Nanobody variants against a bacterial four-helix bundle protein

Target, a bacterial four helix bundle protein (possibly one domain of it): MPGNAVLYKSFQFAVRIVKLSQHLVKNKKEFVLSKQLLRSGTSIGANVNEAQSAQSHADFIAKMAIASKEARETHYWLLLLCETDYLNSNDSHVLSLLEQSEELIKLIVAIVKSAQQNQTK

Starting nanobody, numbered sequentially along the chain: QVQLQESGGGLVQPGGSLRLSCAASGFAVGSYFMRWYRQAPGEEREFVAFITSILGSTNYADSVKGRFTISRDNGKNTLYLQMNSLKPEDTAVYFCVAILDDGKKSWGQGTQVTVSS

Computed backbone of the complex, before any changes:
Amino acid sequence: MPGNAVLYKSFQFAVRIVKLSQHLVKNKKEFVLSKQLLRSGTSIGANVNEAQSAQSHADFIAKMAIASKEARETHYWLLLLCETDYLNSNDSHVLSLLEQSEELIKLIVAIVKSAQQNQTK
Amino acid sequence: QVQLQESGGGLVQPGGSLRLSCAASGFAVGSYFMRWYRQAPGEEREFVAFITSILGSTNYADSVKGRFTISRDNGKNTLYLQMNSLKPEDTAVYFCVAILDDGKKSWGQGTQVTVSS
Repeated sequence: MPGNAVLYKSFQFAVRIVKLSQHLVKNKKEFVLSKQLLRSGTSIGANVNEAQSAQSHADFIAKMAIASKEARETHYWLLLLCETDYLNSNDSHVLSLLEQSEELIKLIVAIVKSAQQNQTK
Repeated sequence: QVQLQESGGGLVQPGGSLRLSCAASGFAVGSYFMRWYRQAPGEEREFVAFITSILGSTNYADSVKGRFTISRDNGKNTLYLQMNSLKPEDTAVYFCVAILDDGKKSWGQGTQVTVSS
């Protein structure tokens, strides 16, 4: 995936979310929140990928905004799983996922702001 | 150069309160995950609380939930830990930690909290 950090990072994050969802199902017998986490966590990259083929400037902004919302939702599920002891907040892998979800939010927000400024010109 | 300096520790009676401060330099506290850890004599370092960078989400160890509050003041570039309803079990050296871009931790030197009956 040439030259697009958010596309690459969102895909790598999705891979990690899939593996975490599998762990929750198999090892923690958590079948409900794991599904929500999987859906939101993989939707980030899916929307970033769709934005690469957006048909208009407004369509690009809309798809990237959805990706941002999905990243915020994924962050929420991770914290909820920590609060309910399905995940350990002291676990370096869990903390790394929280960090990556926020990194994605930061990148996407910056991209949307830049795109919006160009739209008004 | 990243530096963290804790302060506000001391001797307090059970049921009392303290507010710890962690003054940061070389980076903005609002830009990184910040954590508090503690270490009692002869024990391993124990997670206490974290606050995330962008969303400011917080999480606490079960042993401190409802009694401790992590916060930050970006204007003063300072992380705080408000500790209420202190117990003898809270006696420890408290450390603030920043999680840097490469995932490495930057530790403060610690501040002693002693809760004595």

No binder here was made or assayed; all structures and binding effects were computed.

Variant 1. L100D+D102G changed the binder's CDR3, where neither Leu100 nor Asp102 had a steady contact with the target. Predicted binding worsened, and the starting design remained the running best. The variant could not be placed reliably on the target. Contacts did not explain this, though replacing a hydrophobic leucine with a charge and adding a flexible glycine might have unsettled the loop.

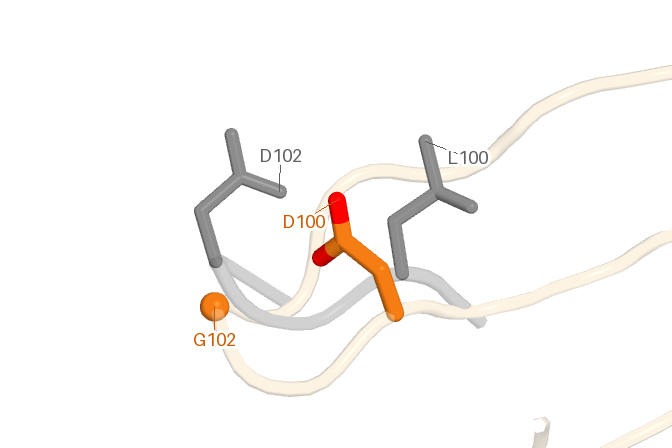
L100D+D102G overlaid on the earlier pose, with old side chains gray and new ones orange; target residues, blue in these close-ups, are too distant to appear. Dashes in these pictures mark polar contacts in a single prediction; a bond that most other predictions lack is treated as absent in the text.

Variant 2. F33S+I54L altered CDR1 and CDR2. Binder Phe33 had rested against target Leu98, Glu99 and Glu102, while Ile54 had touched target Glu102 and Lys106 and hydrogen-bonded to Glu102 through the backbone. Applied to the running best, the pair disfavored predicted binding and was dropped. No dependable pose emerged. Serine could plausibly cover little of the helix surface that the ring had covered, but neither mutation was tested alone.

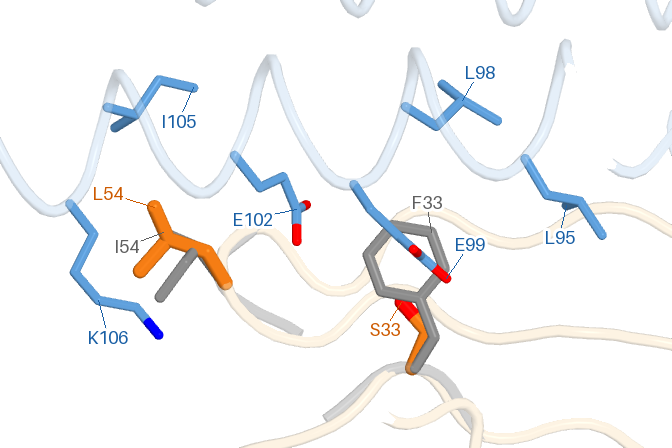
F33S+I54L overlaid on the earlier pose, near target Leu98, Glu99, Glu102 and Lys106.

Variant 3. F33H+I54N put polar side chains at the same binder positions, which flanked target Glu102. Per the model, this probably impaired recognition of the target, and the running best stood. The binding mode was uncertain. Histidine kept a ring and asparagine roughly kept the size, so the loss may have reflected poorer nonpolar packing.

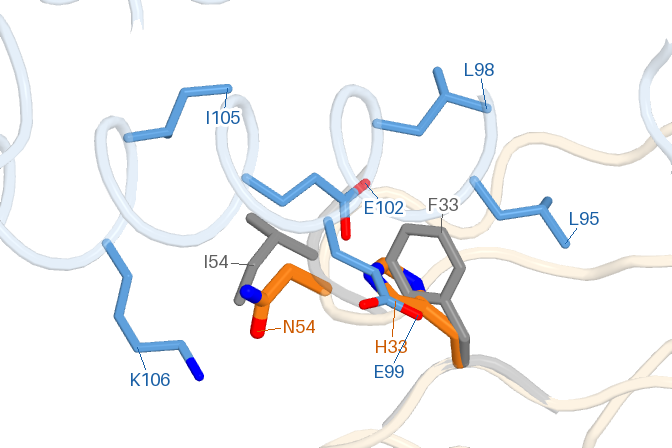
F33H+I54N overlaid on the earlier pose, near target Leu98, Glu99, Glu102 and Lys106.

Variant 4. S53V+I54V changed neighbors in CDR2. Binder Ser53 had hydrogen-bonded to target Glu102 through both backbone and side chain, and Ile54 had added a backbone bond and packing against Glu102 and Lys106. The expected effect on affinity was detrimental, and neither was kept. No trustworthy complex resulted. Valine offered no hydroxyl at 53 and less reach at 54, and either could have mattered.

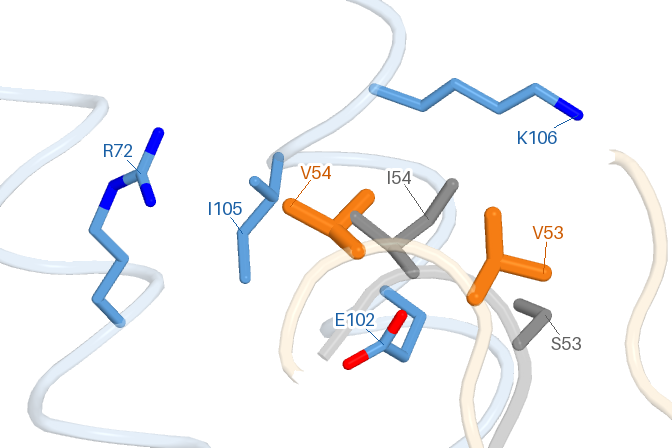
S53V+I54V with target Arg72, Glu102, Ile105 and Lys106.

Variant 5. F33G+L55I removed the binder's ring over target Leu98, Glu99 and Glu102 and reshaped Leu55, which had leaned on target His75 and Ile105 and made a backbone hydrogen bond to Glu102. Modelled binding worsened, leaving the running best unchanged. The variant's position on the target was unresolved. Glycine probably left a gap, and isoleucine's branching close to the backbone may also have strained CDR2.

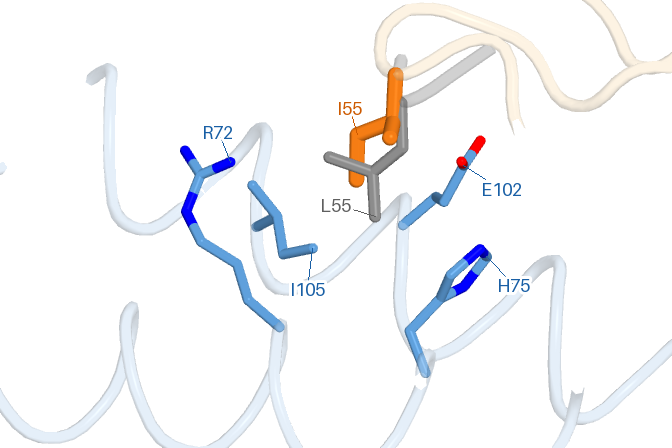
L55I overlaid on the earlier pose, near target Arg72, His75, Glu102 and Ile105.

Variant 6. I54L+D101E combined two conservative mutations. Binder Ile54 had lain against target Glu102 and Lys106, with a backbone bond to Glu102; Asp101, in CDR3, had no lasting contact. Applied to the running best, the pair strongly favored predicted binding, and both were carried forward.

Leu54 kept the old contacts and also reached target Ile105, while Glu101 still had no steady partner. Binder Thr52 lost its packing on target His75, and Ser53 its side-chain bond to Glu102. Leucine's branching farther from the backbone may have fitted this helix better, although Glu101 could have contributed indirectly. The result also suggested that F33S had been the liability in variant 2.

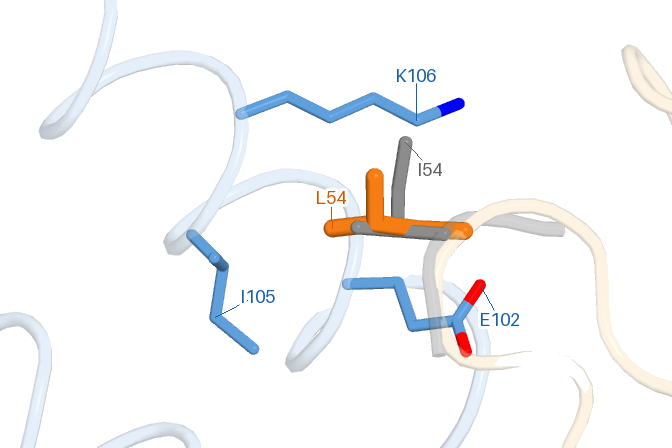
I54L with target Glu102, Ile105 and Lys106.

Variant 7. G56I+S57H enlarged two small CDR2 residues. Binder Gly56 had only grazed target Glu102, whereas Ser57 had hydrogen-bonded to target His75 and nestled against His75 and Leu79. Per the model, recognition of the target was severely impaired, and the pair was discarded. No reliable pose was found. The turn may have needed glycine's backbone freedom, or histidine may have crowded the helix.

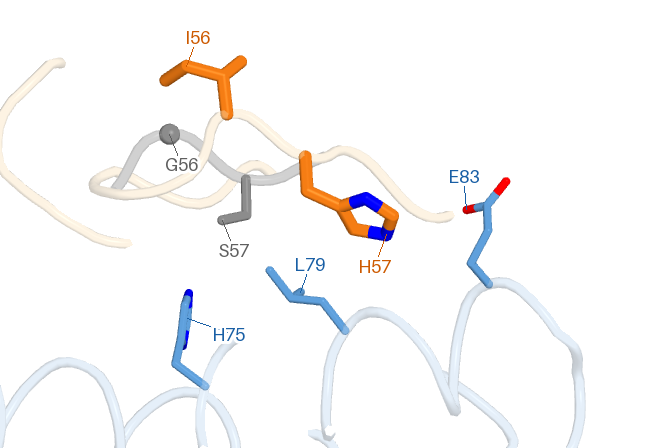
G56I+S57H with target His75, Leu79 and Glu83.

Variant 8. L54F+S57D replaced binder Leu54, which had contacted target Glu102, Ile105 and Lys106, and Ser57, which had sat by target His75 and Leu79. The computed effect on affinity was highly detrimental, so the running best stayed. The complex was poorly defined. A rigid ring may not have fitted leucine's space, and aspartate would have brought charge beside hydrophobic Leu79 on an already acidic face.

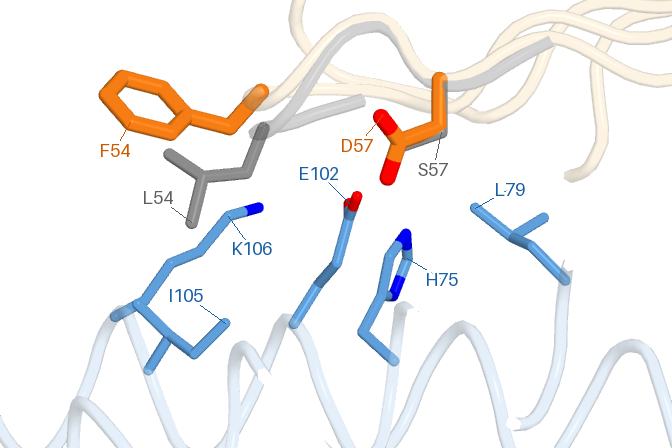
L54F+S57D overlaid on the earlier pose, near target His75, Leu79, Glu102, Ile105 and Lys106.

Variant 9. L55H+S57H changed two binder residues that touched target His75. Leu55 had also packed against target Glu102 and bonded to it through the backbone, and Ser57 had reached target Leu79. Predicted binding worsened sharply, and neither was retained. The variant had no well-supported placement. Two polar rings may have overcrowded His75; S57H had now lost twice, though never on its own.

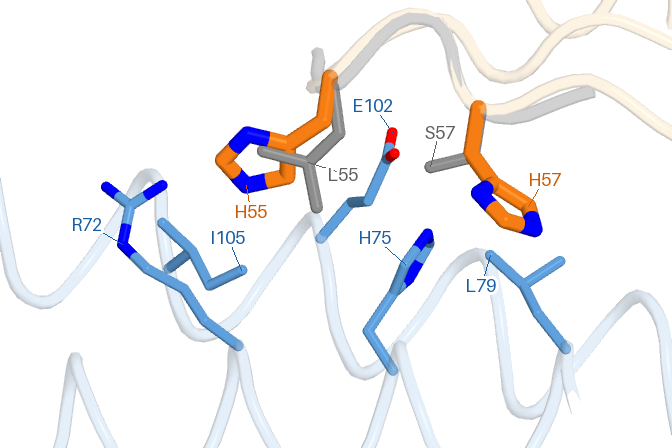
L55H+S57H overlaid on the earlier pose, near target His75, Leu79 and Glu102.

Variant 10. L54W+G56Y introduced large aromatics into CDR2, in place of binder Leu54, which had met target Glu102, Ile105 and Lys106, and Gly56, which had skimmed Glu102. Applied to the running best, they strongly disfavored modelled binding and were set aside. No dependable contacts could be assigned. As in variants 7 and 8, extra bulk may have distorted the turn whose backbone held Glu102.

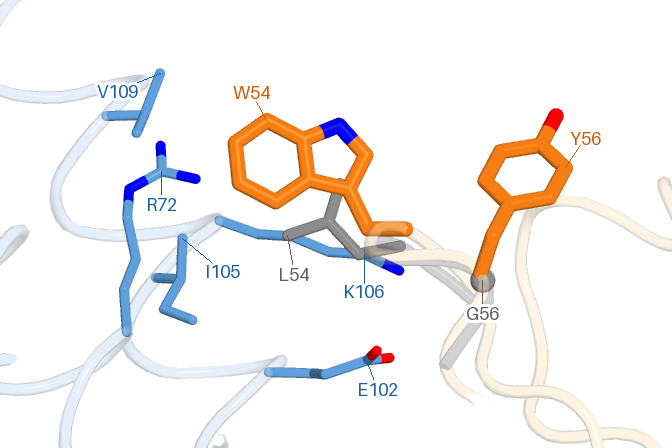
L54W+G56Y with target Arg72, Glu102, Ile105, Lys106 and Val109.

Variant 11. F50A+L55S shortened two hydrophobic CDR2 side chains. Binder Phe50 had covered target Leu79, Ser89 and Leu98, and Leu55 had pressed against target His75 and Glu102. Per the model, recognition of the target was greatly impaired, and the running best was kept. The pose was indeterminate. Both mutations removed nonpolar surface, and alanine probably left the target's leucines poorly covered.

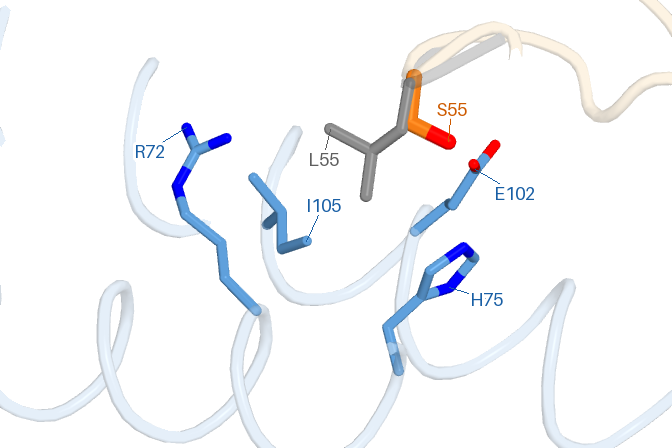
L55S overlaid on the earlier pose, near target Arg72, His75, Glu102 and Ile105.

Variant 12. D102G+G103R changed binder Asp102 and Gly103, CDR3 residues with no persistent target contact. The expected effect on affinity was beneficial, and this became the running best. Arg103 lay against target Ser96, while Gly102 had no steady contact. Removing an acid and adding a long basic side chain may have suited the neighborhood of target Glu99, though no salt bridge appeared. Since D102G had also been in variant 1, L100D became the likelier cause of that loss.

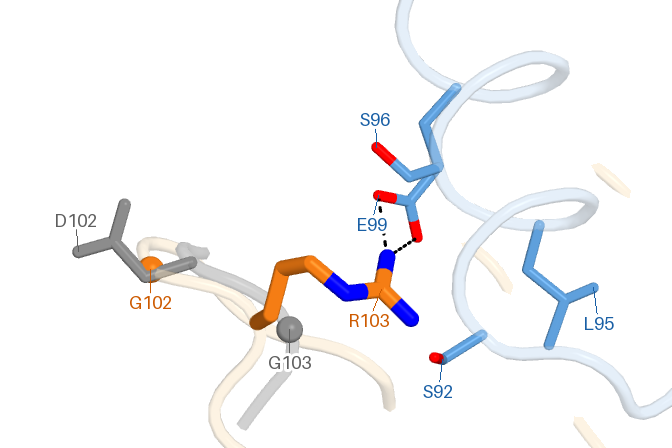
D102G+G103R with target Ser92, Leu95, Ser96 and Glu99.

Variant 13. L100D+R103M replaced binder Leu100, still without a steady target partner, and Arg103, which had touched target Ser96. Computed binding worsened markedly, and the pair was rejected. No credible pose remained. Both mutations made CDR3 more negative opposite an acidic helix. The second loss involving L100D also hinted that leucine supported the loop, which target contacts alone could not show.

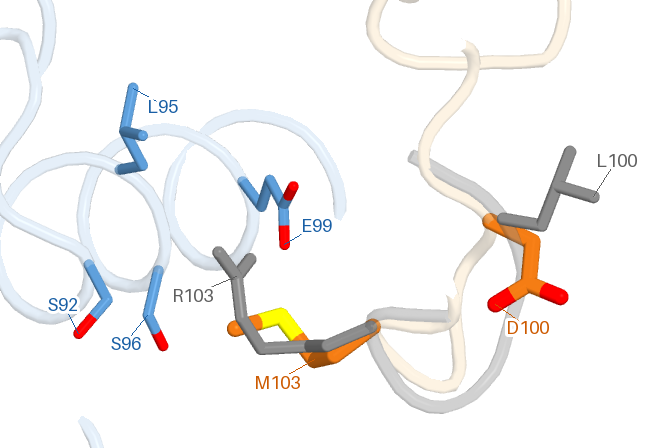
L100D+R103M overlaid on the earlier pose, near target Leu95, Ser96 and Glu99.

Variant 14. F33A+T52S trimmed binder Phe33, which had spanned target Leu98, Glu99 and Glu102, and Thr52, which in this running best touched target His75 and hydrogen-bonded to Glu102. Applied to that design, the pair heavily disfavored predicted binding and was not kept. The docking was uncertain. Serine preserved the hydroxyl, so lost packing, from the ring or from threonine's methyl group, seemed the likelier reason.

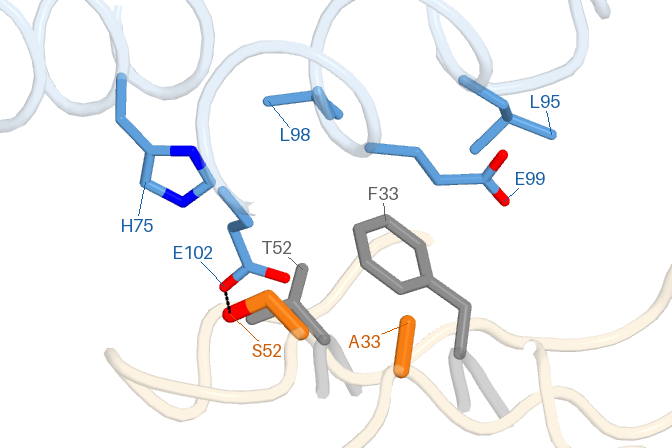
F33A+T52S with target His75, Leu98, Glu99 and Glu102.

Variant 15. L55K+R103K placed lysines at binder Leu55, previously against target His75 and Glu102, and Arg103, previously against target Ser96. Per the model, recognition of the target suffered badly, and the running best stood. No reliable arrangement was obtained. R103K conserved charge, whereas L55K put a charge at a packing site near target Arg72. That made L55K the stronger suspect, without isolating it.

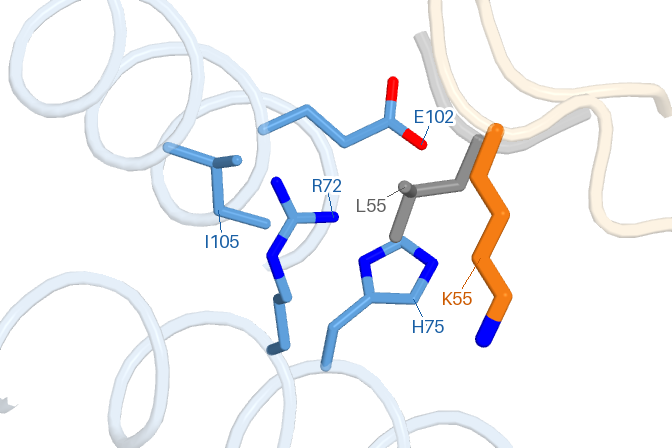
L55K overlaid on the earlier pose, near target Arg72, His75, Glu102 and Ile105.

Variant 16. F33L+F50Y changed two interface phenylalanines of the binder. Phe33 had contacted target Leu98, Glu99 and Glu102, and Phe50 had contacted target Leu79, Ser89, Leu95 and Leu98. The predicted effect on affinity was very detrimental, and both were dropped. The variant did not settle into a clear pose. Leucine lacked the flat ring, and tyrosine may have pushed a hydroxyl among the target's leucines, so hydrophobicity or aromaticity alone might not have sufficed.

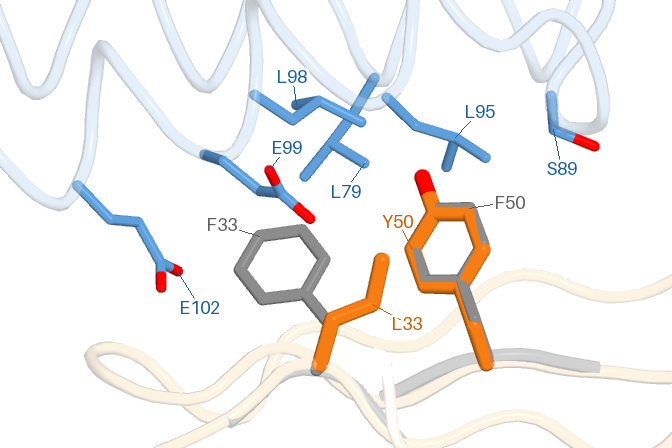
F33L+F50Y overlaid on the earlier pose, near target Leu79, Leu95, Leu98, Glu99 and Glu102.

Variant 17. R35K+K104E replaced binder Arg35 in CDR1, which had rested on target Leu95, and Lys104 in CDR3, which had no stable target contact. Predicted binding improved greatly, and both entered the running best.

Lys35 hydrogen-bonded to Asn90 in a target loop, while Glu104 made no steady contact. Elsewhere, binder Glu101 and Gly102 gained backbone hydrogen bonds to target Glu99, Ser53 regained its side-chain bond to target Glu102, and Ser57 lost its bond to target His75. The slimmer lysine may have let CDR3 settle closer, or Glu104 may have reshaped the loop; the two effects could not be separated.

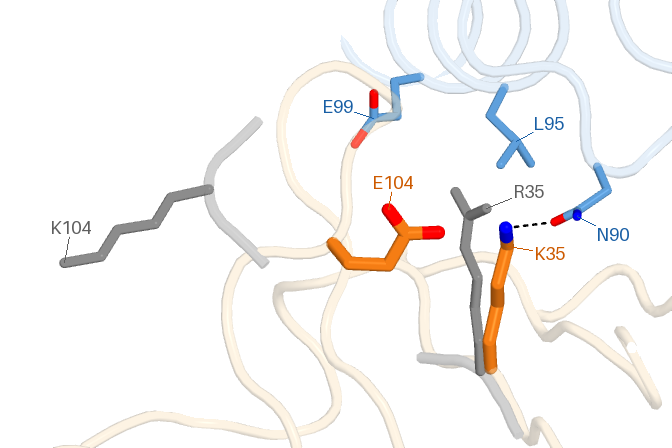
R35K+K104E with target Asn90, Leu95 and Glu99.

Variant 18. F33W+E101M enlarged the binder's ring over target Leu98, Glu99 and Glu102 and replaced Glu101, which had formed a backbone hydrogen bond to target Glu99. Applied to the running best, the pair strongly disfavored computed binding and was discarded. Its placement was unreliable. Methionine could in principle have kept a backbone bond, so crowding by tryptophan was plausible, as was a shift in CDR3.

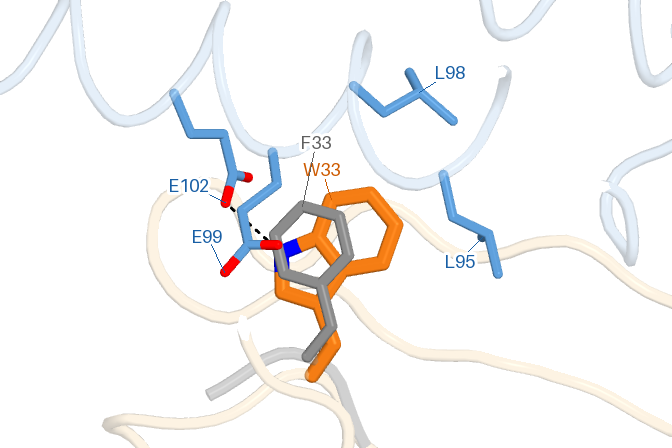
F33W+E101M is represented by F33W, with target Leu95, Leu98, Glu99 and Glu102.

The overall best was variant 17, carrying R35K+I54L+D101E+D102G+G103R+K104E. It had a confidently modelled interface and far better predicted binding than the start.

Final sequence: QVQLQESGGGLVQPGGSLRLSCAASGFAVGSYFMKWYRQAPGEEREFVAFITSLLGSTNYADSVKGRFTISRDNGKNTLYLQMNSLKPEDTAVYFCVAILEGREKSWGQGTQVTVSS

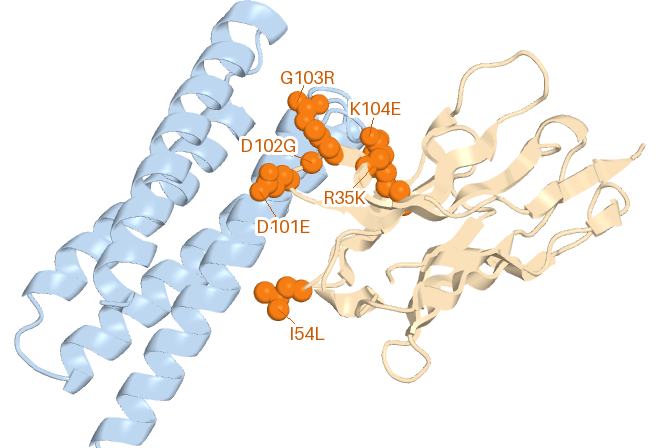
The final complex, with the target pale blue, the binder pale orange and side chains that differ from the start as orange spheres.

The predictions favored a binder that covered the target's helical leucines and hydrogen-bonded to the polar residues around them. Binder Phe50 lay over target Leu79, Leu95 and Leu98, and Phe33 over Leu98, Glu99 and Glu102. Target Glu102 was the polar anchor, held by the hydroxyls of binder Thr52 and Ser53 and the backbone of residues 53 to 55. Around it, the preferred CDR2 had medium-sized hydrophobic side chains, Leu54 toward target Ile105 and Lys106 and Leu55 toward His75, followed by small Gly56 and Ser57.

At the target's loop, the favored design offered hydrogen-bonding side chains: binder Lys35 and Tyr37 to Asn90, with Phe47 packed alongside, and Asn59 to Ser89. Framework Lys65 formed a salt bridge with target Glu83, while binder Asp62 remained close to the like-charged target Asp85, an untested possible weakness. CDR3 held target Glu99 through the backbone of binder Glu101 and Gly102; Arg103's contact with target Ser96 was absent from the final interface.

The predictions argued against replacing either binder Phe33 or Phe50, adding aromatic bulk at 54 to 57, making 54 or 55 polar, or putting aspartate at 57 or 100. They favored modest changes of shape at 35 and 54, accompanied by changes in CDR3. Because all mutations came in pairs, these preferences for individual positions remained inferences.